Nanobody variants against toxin CcdB

Target, toxin CcdB from Sphingomonas: MARFDVHLMPSGDLALDCQSDQLEYLASRFTVPLVPEDEIASRIAVLHPTFEVSGERLVMATHLSGAVPARVLGTAIASLKAHEYEIQRALDTLTGY

Starting nanobody, numbered sequentially along the chain: QVQLQESGGGLVQAGGSLRLSCTTSGFTFSDYNLSWFRQAPGEEREFVGAINKSVSAAYYADSVKGRFTISRDNAKNTFYLQMNSLKTEDTAVYYCAAVRDNYRTGGVYDYWGQGTQVTVSS

Predicted starting complex, target first:
Amino acid sequence: MARFDVHLMPSGDLALDCQSDQLEYLASRFTVPLVPEDEIASRIAVLHPTFEVSGERLVMATHLSGAVPARVLGTAIASLKAHEYEIQRALDTLTGY
Amino acid sequence: QVQLQESGGGLVQAGGSLRLSCTTSGFTFSDYNLSWFRQAPGEEREFVGAINKSVSAAYYADSVKGRFTISRDNAKNTFYLQMNSLKTEDTAVYYCAAVRDNYRTGGVYDYWGQGTQVTVSS
Repeated sequence: MARFDVHLMPSGDLALDCQSDQLEYLASRFTVPLVPEDEIASRIAVLHPTFEVSGERLVMATHLSGAVPARVLGTAIASLKAHEYEIQRALDTLTGY
Repeated sequence: QVQLQESGGGLVQAGGSLRLSCTTSGFTFSDYNLSWFRQAPGEEREFVGAINKSVSAAYYADSVKGRFTISRDNAKNTFYLQMNSLKTEDTAVYYCAAVRDNYRTGGVYDYWGQGTQVTVSS
């Protein structure tokens, strides 16, 4: 698994892995849900960027980020590595940097 | 009124195949992730697999990976569990479940079906 991979969860939800690759040994991963655009009622453009995943436009729901056990992350279905600066900006916005 | 109805259960010999259906109504089919669970007598309910509402990707429990396939048919508001290479350990009541937005939480689903019995004989 690599940073910015998109994983399927047992719930069927999609999780964007935002954890540093140097912290791979931890039993948890820091993730952000990717959801359809209509599920974010009050989008803030920098905080909630939109990406194409498998032909679908999905929004990074950064305010719903959290840790999940690494073992429950399913197969990676895509990578958003090409969008790393936009993702990092969203995370910085959440944390105030 | 929301309904999830499983069908296609029955008796099958080990090594055989069976396809379960989950027909849904009363909600917008494309808004929900859909999951299969199973429960054998005297055991806790066990996750079998799930399919994402937006992309065509499915997650499988290790015990069924490579043998079971989940798919959906949006025109019929139905999703399926294709079970191949069945084992006696697969004997259980199979349930479908739907959840709209269950971020970072496990085990909380909005709607459940009533279940269909699958019995695998040796």

All structures and changes in binding described here were computed, not measured.

1. The first edit was Asn102Gln, in the binder's CDR3, where the asparagine only grazed target Ser11 and Asp13. The predicted outcome for binding was essentially no change, and the starting design remained the parent. Gln102 packed against target Ser11, and binder Ser35 gained a hydrogen bond to the backbone of target Pro10, but these contacts brought no evident benefit.

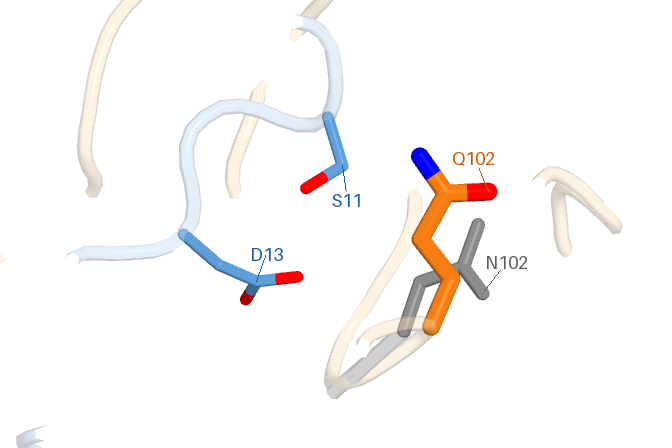
Asn102Gln, with the old side chain in gray, the new one in orange, and target Ser11 and Asp13 in blue. Only one of the repeated predictions is pictured each time, with dashes for its possible hydrogen bonds; a bond that most other predictions lack is treated as absent in the text.

2. Asp101Thr replaced a CDR3 carboxylate that lay close to the like charge of target Glu39. Against the parent, this variant's predicted binding was judged better, and the edit was kept. Thr101 hydrogen-bonded to Glu39, so the neutral hydroxyl probably turned a repulsion into a favorable contact.

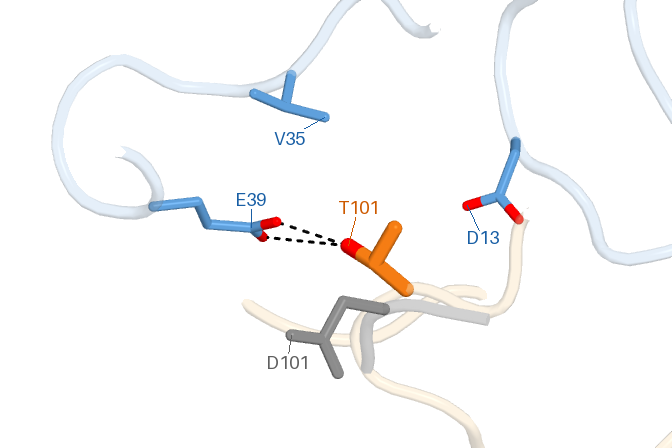
Asp101Thr beside target Asp13, Val35 and Glu39.

3. Arg104Phe changed a CDR3 residue with no stable hold on the target. Put simply, the binder was predicted to stick more tightly, and this variant became the parent. Phe104 lay against target Gly66 and Val68, plausibly covering nonpolar surface that suited arginine poorly. Binder Tyr103 also gained contact with target Met9, while Thr101 switched its hydrogen bond from target Glu39 to Asp13.

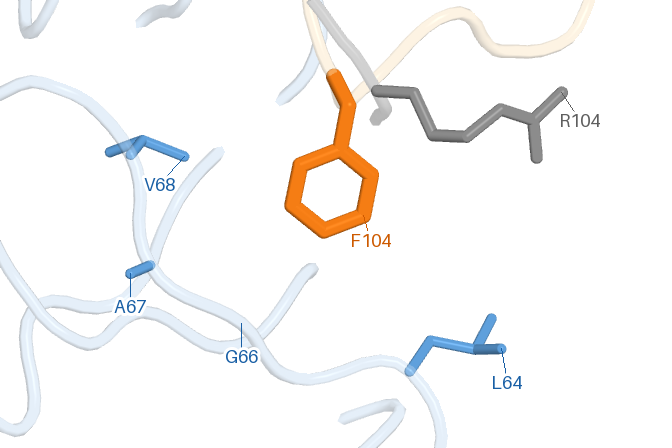
Arg104Phe with target Leu64, Gly66, Ala67 and Val68.

4. In CDR2, Asn52Met replaced an amide that hydrogen-bonded to the backbone of target Gly12 and rested against Leu14. Bearing this edit, the binder was predicted to bind far less strongly. No reliable pose emerged, but methionine cannot reproduce that hydrogen bond and may have been too long for the space.

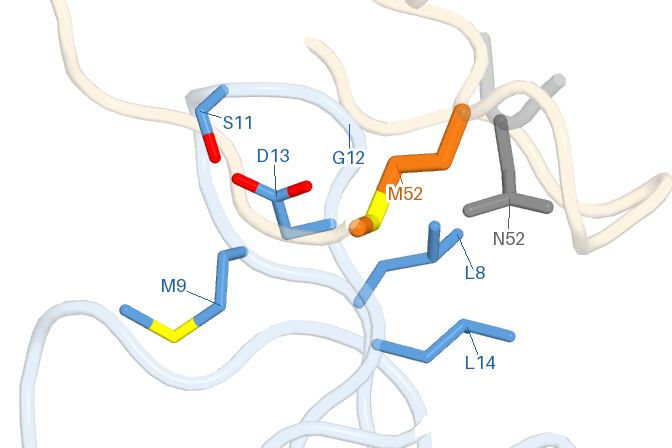
Asn52Met laid onto the parent's pose, near target Leu8, Gly12 and Leu14.

5. Ser56Arg went in at a CDR2 position that made no persistent target contact. The computed outcome was a steep decline in binding, and the binder could not be placed with confidence. The serine's contacts do not explain this, though a long, charged side chain may have disturbed the loop.

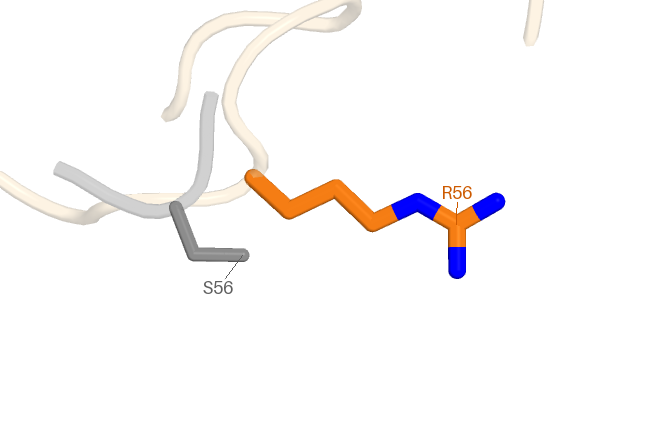
Ser56Arg, with no target residue close enough to be drawn.

6. Tyr103Ile removed a CDR3 ring that touched target Met9, Asp13, Ala15, Pro33 and Val68 and hydrogen-bonded to Thr31. Compared with the parent, modelled binding was worse. Isoleucine kept most of the packing and the backbone hydrogen bond to target Asp13, but lost Val68 and Thr31, suggesting that tyrosine's reach and hydroxyl both helped. Nearby, binder Thr101 traded target Asp13 for Glu39, and Phe104 picked up target Ser65.

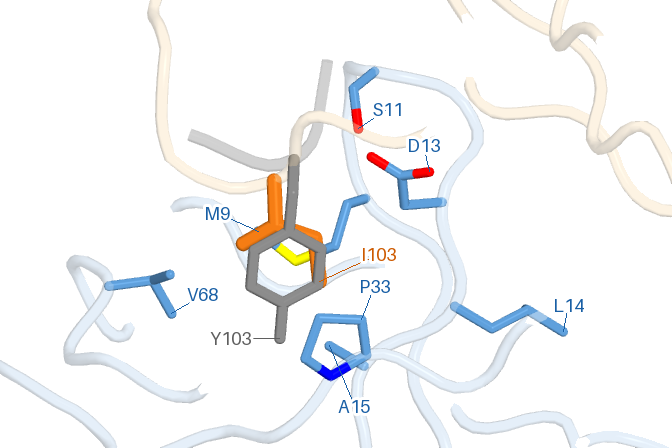
Tyr103Ile among target Met9, Asp13, Ala15, Pro33 and Val68.

7. Val55Trp enlarged a CDR2 side chain nestled against target Leu14, Ser54 and Glu56. In short, the binder was expected to hold on far less tightly. No dependable pose was found, and the likeliest reading is that an indole did not fit where valine had.

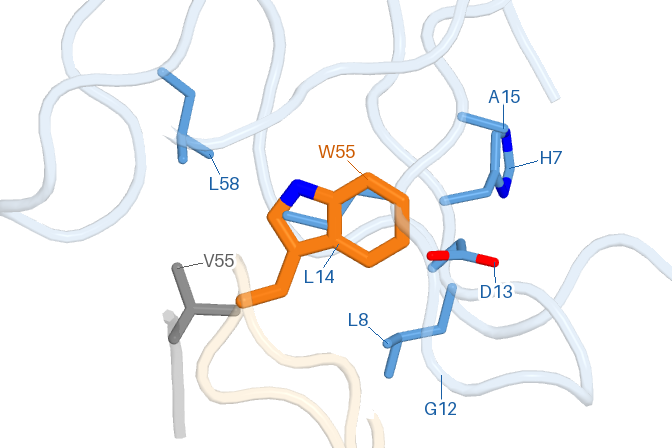
Val55Trp laid onto the parent's pose, near target Leu8, Leu14, Ala15 and Leu58.

8. Tyr59Ile altered a CDR2 residue that lay across target Leu8, Met9, Pro10 and Gly74 and hydrogen-bonded to the Val72 backbone. With this edit, the binder bound less strongly in the prediction. Ile59 touched only target Leu8 and Met9, apparently too short to span the patch and lacking a hydroxyl for the backbone bond.

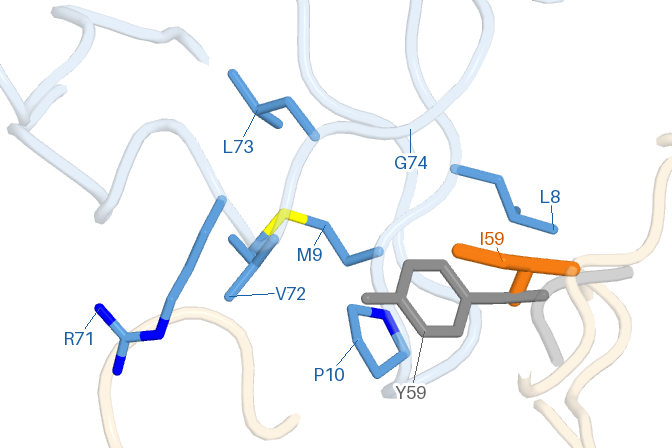
Tyr59Ile with target Leu8, Met9, Pro10, Val72 and Gly74.

9. Ala50Asp put a charge where a CDR2 methyl group had just brushed target Pro10, Ser11 and Gly12. The result was a large drop in predicted binding, with no trustworthy pose. A carboxylate so near this target loop would probably lose water without finding a compensating partner.

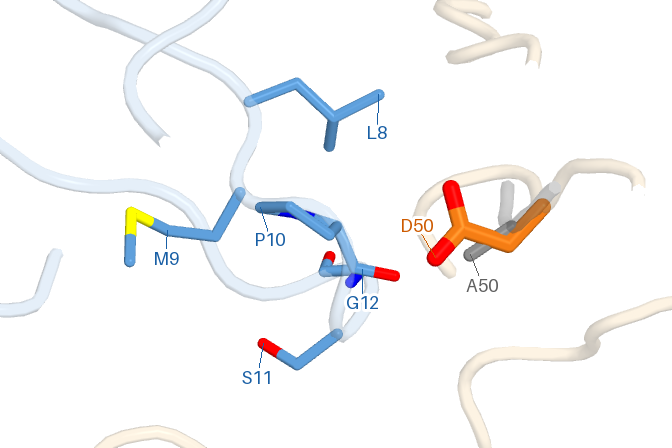
Ala50Asp beside target Pro10, Ser11 and Gly12.

10. Phe104Thr took away the CDR3 ring resting on target Gly66 and Val68. Set against the parent, the variant's computed binding was worse. Thr104 only skimmed target Leu64, binder Tyr103 lost target Met9, and binder Thr101 returned from target Asp13 to Glu39. This largely undid the changes seen with Arg104Phe, suggesting that the earlier gain came from adding the ring more than from removing arginine.

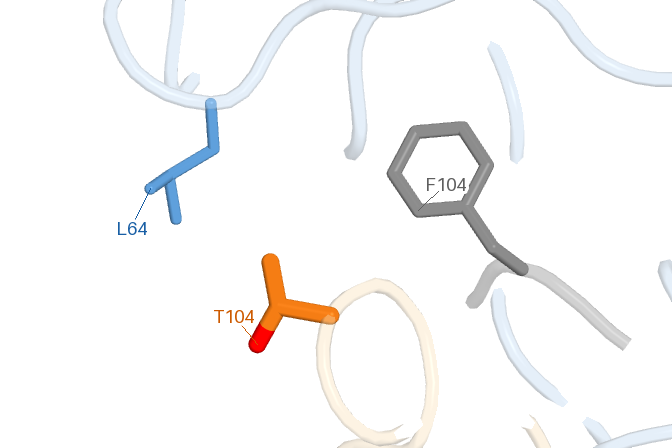
Phe104Thr near target Leu64, with the parent laid onto the variant's pose.

11. Ala57Ile added bulk to a CDR2 residue tucked against target Leu8 and Ile77. Simply put, it was predicted to loosen binding greatly. Ile57 met target Leu14 and Glu56 instead, and binder Tyr59 lost its hydrogen bond to the target Val72 backbone. Although the spot was hydrophobic, it seemed to have room for only a small side chain.

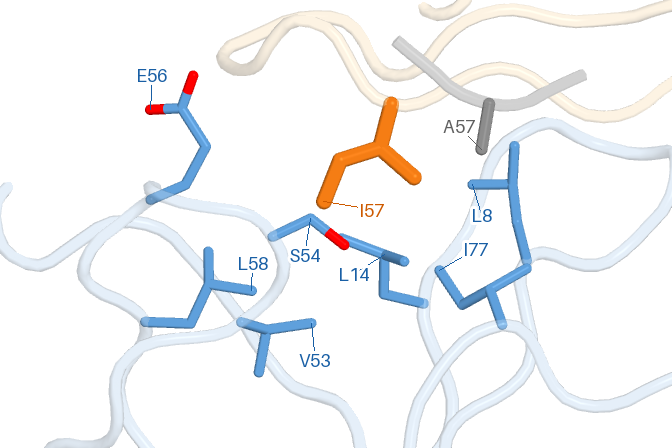
Ala57Ile among target Leu8, Leu14, Glu56 and Ile77.

12. Arg100His changed a CDR3 residue in only glancing contact with target Asp13 and Glu39. Carrying histidine, the binder was modelled as binding less strongly. His100 just reached target Glu39, and binder Phe104 gained target Ser65. The arginine's positive charge may have complemented this acidic region even without a steady salt bridge.

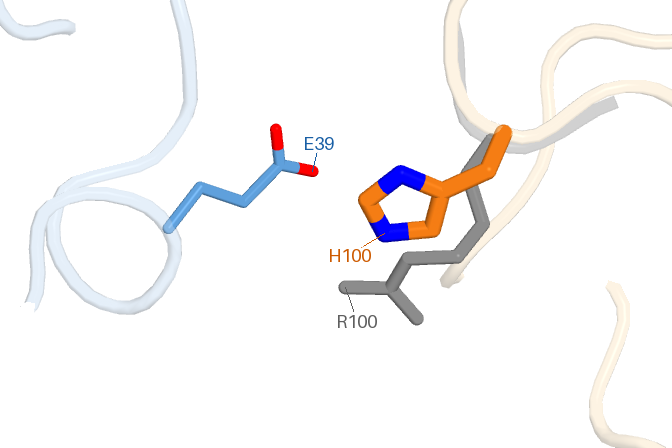
Arg100His near target Glu39.

13. Val55Asn placed an amide where the CDR2 valine packed against target Leu14, Ser54 and Glu56. The predicted outcome was a sharp decline in binding, and the pose was uncertain. Since asparagine is close to valine in size, this position probably depended on nonpolar character and shape as well as compactness.

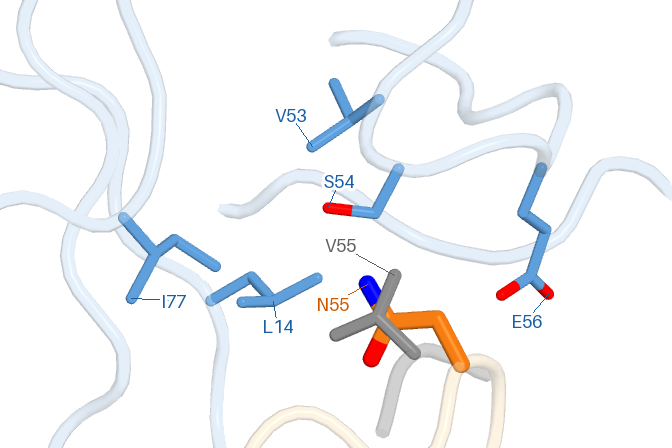
Val55Asn with target Leu14, Ser54 and Glu56.

14. Thr101Phe gave up the CDR3 hydroxyl that hydrogen-bonded to target Asp13. Judged against the parent, predicted binding was better, and the edit was carried forward. Phe101 packed against target Asp13, Pro33, Val35 and Leu64. Covering this mostly nonpolar patch presumably outweighed the lost bond, while still avoiding the original aspartate's repulsion.

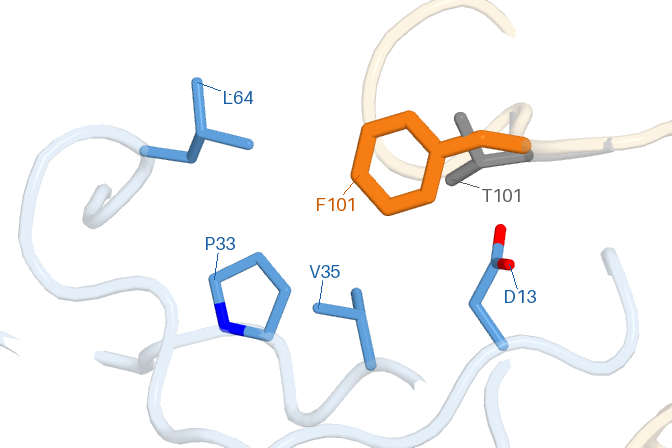
Thr101Phe with target Asp13, Pro33, Val35 and Leu64.

15. Val55Thr swapped a methyl for a hydroxyl on the CDR2 side chain touching target Leu14, Ser54 and Glu56. In plain terms, the binder was expected to stick less tightly. Thr55 retained only target Ser54. Keeping valine's branched shape may explain why the loss was milder than with tryptophan or asparagine, but the hydroxyl likely suited target Leu14 poorly.

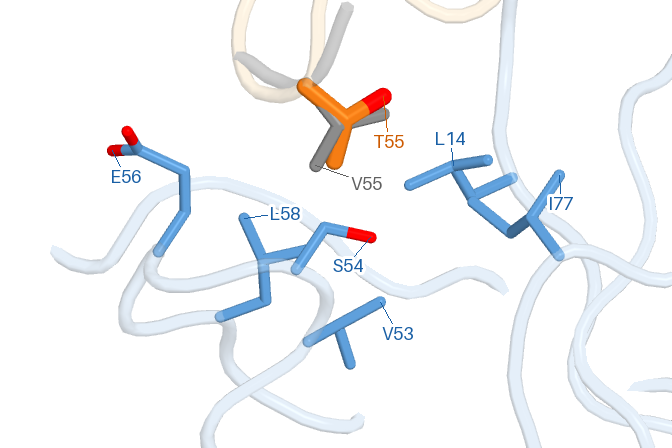
Val55Thr beside target Leu14, Ser54 and Glu56.

16. Ser54Phe replaced a CDR2 serine in light contact with target Pro36, Glu56 and Leu58. With the ring in place, the binder was computed to bind less strongly. Yet its Phe54 packed against those same residues, and binder Asn102 gained packing on target Ser11. The contacts do not account for the decline.

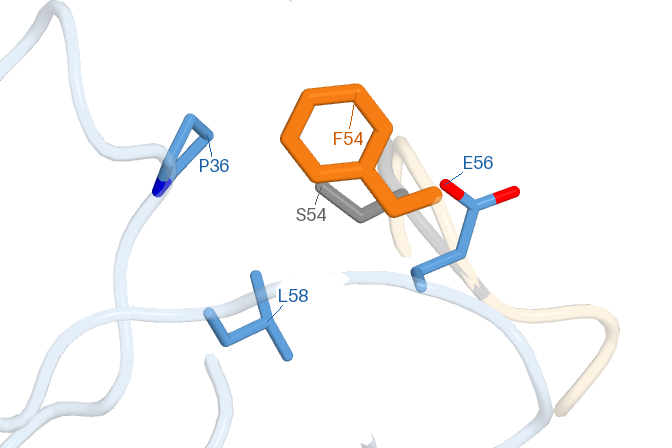
Binder edit Ser54Phe with target Pro36, Glu56 and Leu58.

17. Lys53His was made in CDR2, where the lysine lay along target Pro36 and formed a salt bridge with Glu39. The outcome was a large fall in predicted binding. His53 kept the Pro36 contact but not the salt bridge, probably being too short and mostly uncharged, which points to the ion pair as the important interaction.

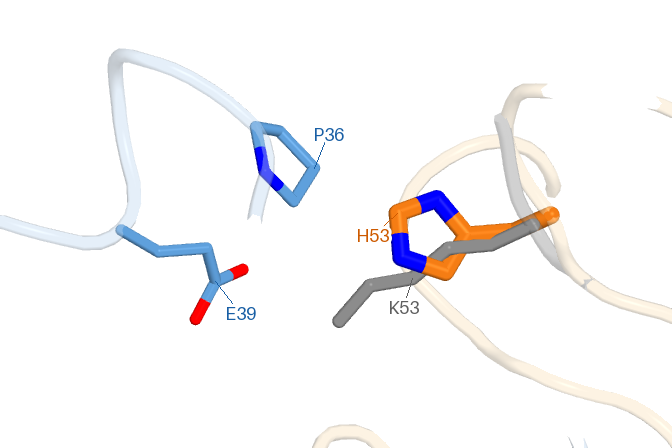
Lys53His with target Pro36 and Glu39.

18. Thr105Gly removed a CDR3 side chain that had no lasting contact with the target. Relative to the parent, modelled binding was better, and this variant took its place. Glycine made no steady contact either, and binder Phe104 lost a contact with target Leu64, so the contacts do not explain the gain. Glycine may have let the loop adopt a less strained conformation.

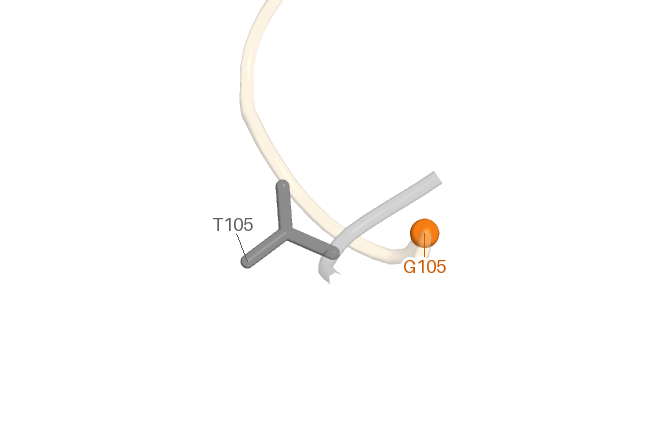
Thr105Gly, with no target residue near enough to be shown.

19. Val99Glu introduced an acid where a CDR3 valine lightly touched target Ser11. Put simply, the binder was predicted to stick far less tightly. Glu99 sat near the like charge of target Asp13, binder Asn102 lost its backbone hydrogen bond to target Ser11, and binder Tyr59 lost its packing on target Val72. Repulsion plausibly unsettled the wider interface.

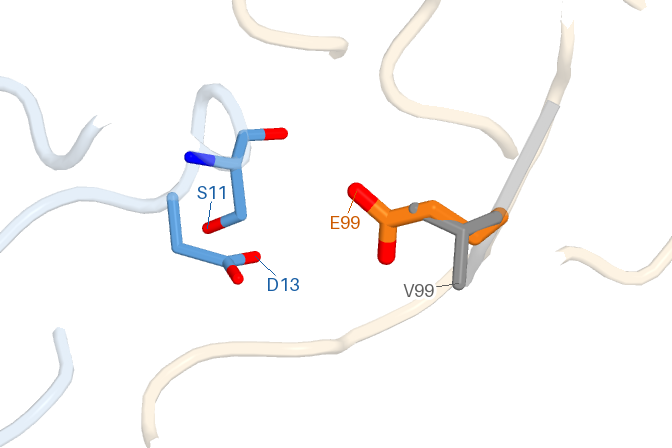
Val99Glu beside target Ser11 and Asp13.

The best design carried Asp101Phe + Arg104Phe + Thr105Gly, with position 101 reached by way of threonine. It was predicted to bind far better than the starting nanobody, through a confidently modelled interface.

Final sequence: QVQLQESGGGLVQAGGSLRLSCTTSGFTFSDYNLSWFRQAPGEEREFVGAINKSVSAAYYADSVKGRFTISRDNAKNTFYLQMNSLKTEDTAVYYCAAVRFNYFGGGVYDYWGQGTQVTVSS

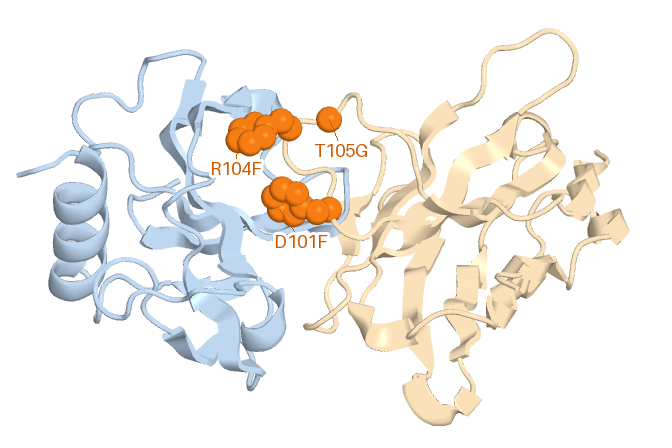
The final complex, with the target in pale blue, the binder in pale orange, and side chains that differ from the start as orange spheres.

The predictions favored leaving the binder's CDR2 as it was. That meant Asn52 bonding to the target Gly12 backbone, a positive Lys53 pairing with target Glu39, a compact nonpolar Val55 against target Leu14, a small Ala57 by target Leu8 and Ile77, and Tyr59 reaching from target Leu8 to Val72. Binder Asn33 and Phe47 also held the target stretch from Pro10 to Asp13, but were never varied.

In CDR3, they favored aromatic rings on the target's nonpolar patches: Phe101 on target Pro33 and Leu64, Tyr103 on target Met9, Ala15 and Pro33 with a hydrogen bond to Thr31, and Phe104 on target Gly66 and Val68. Arginine was preferred at binder position 100 and glycine at 105. The predictions argued against acids near target Asp13, Glu39 or the Pro10 loop, large side chains at binder positions 54 to 57, polar groups at 55, and trading Tyr59 or Tyr103 for a smaller aliphatic residue.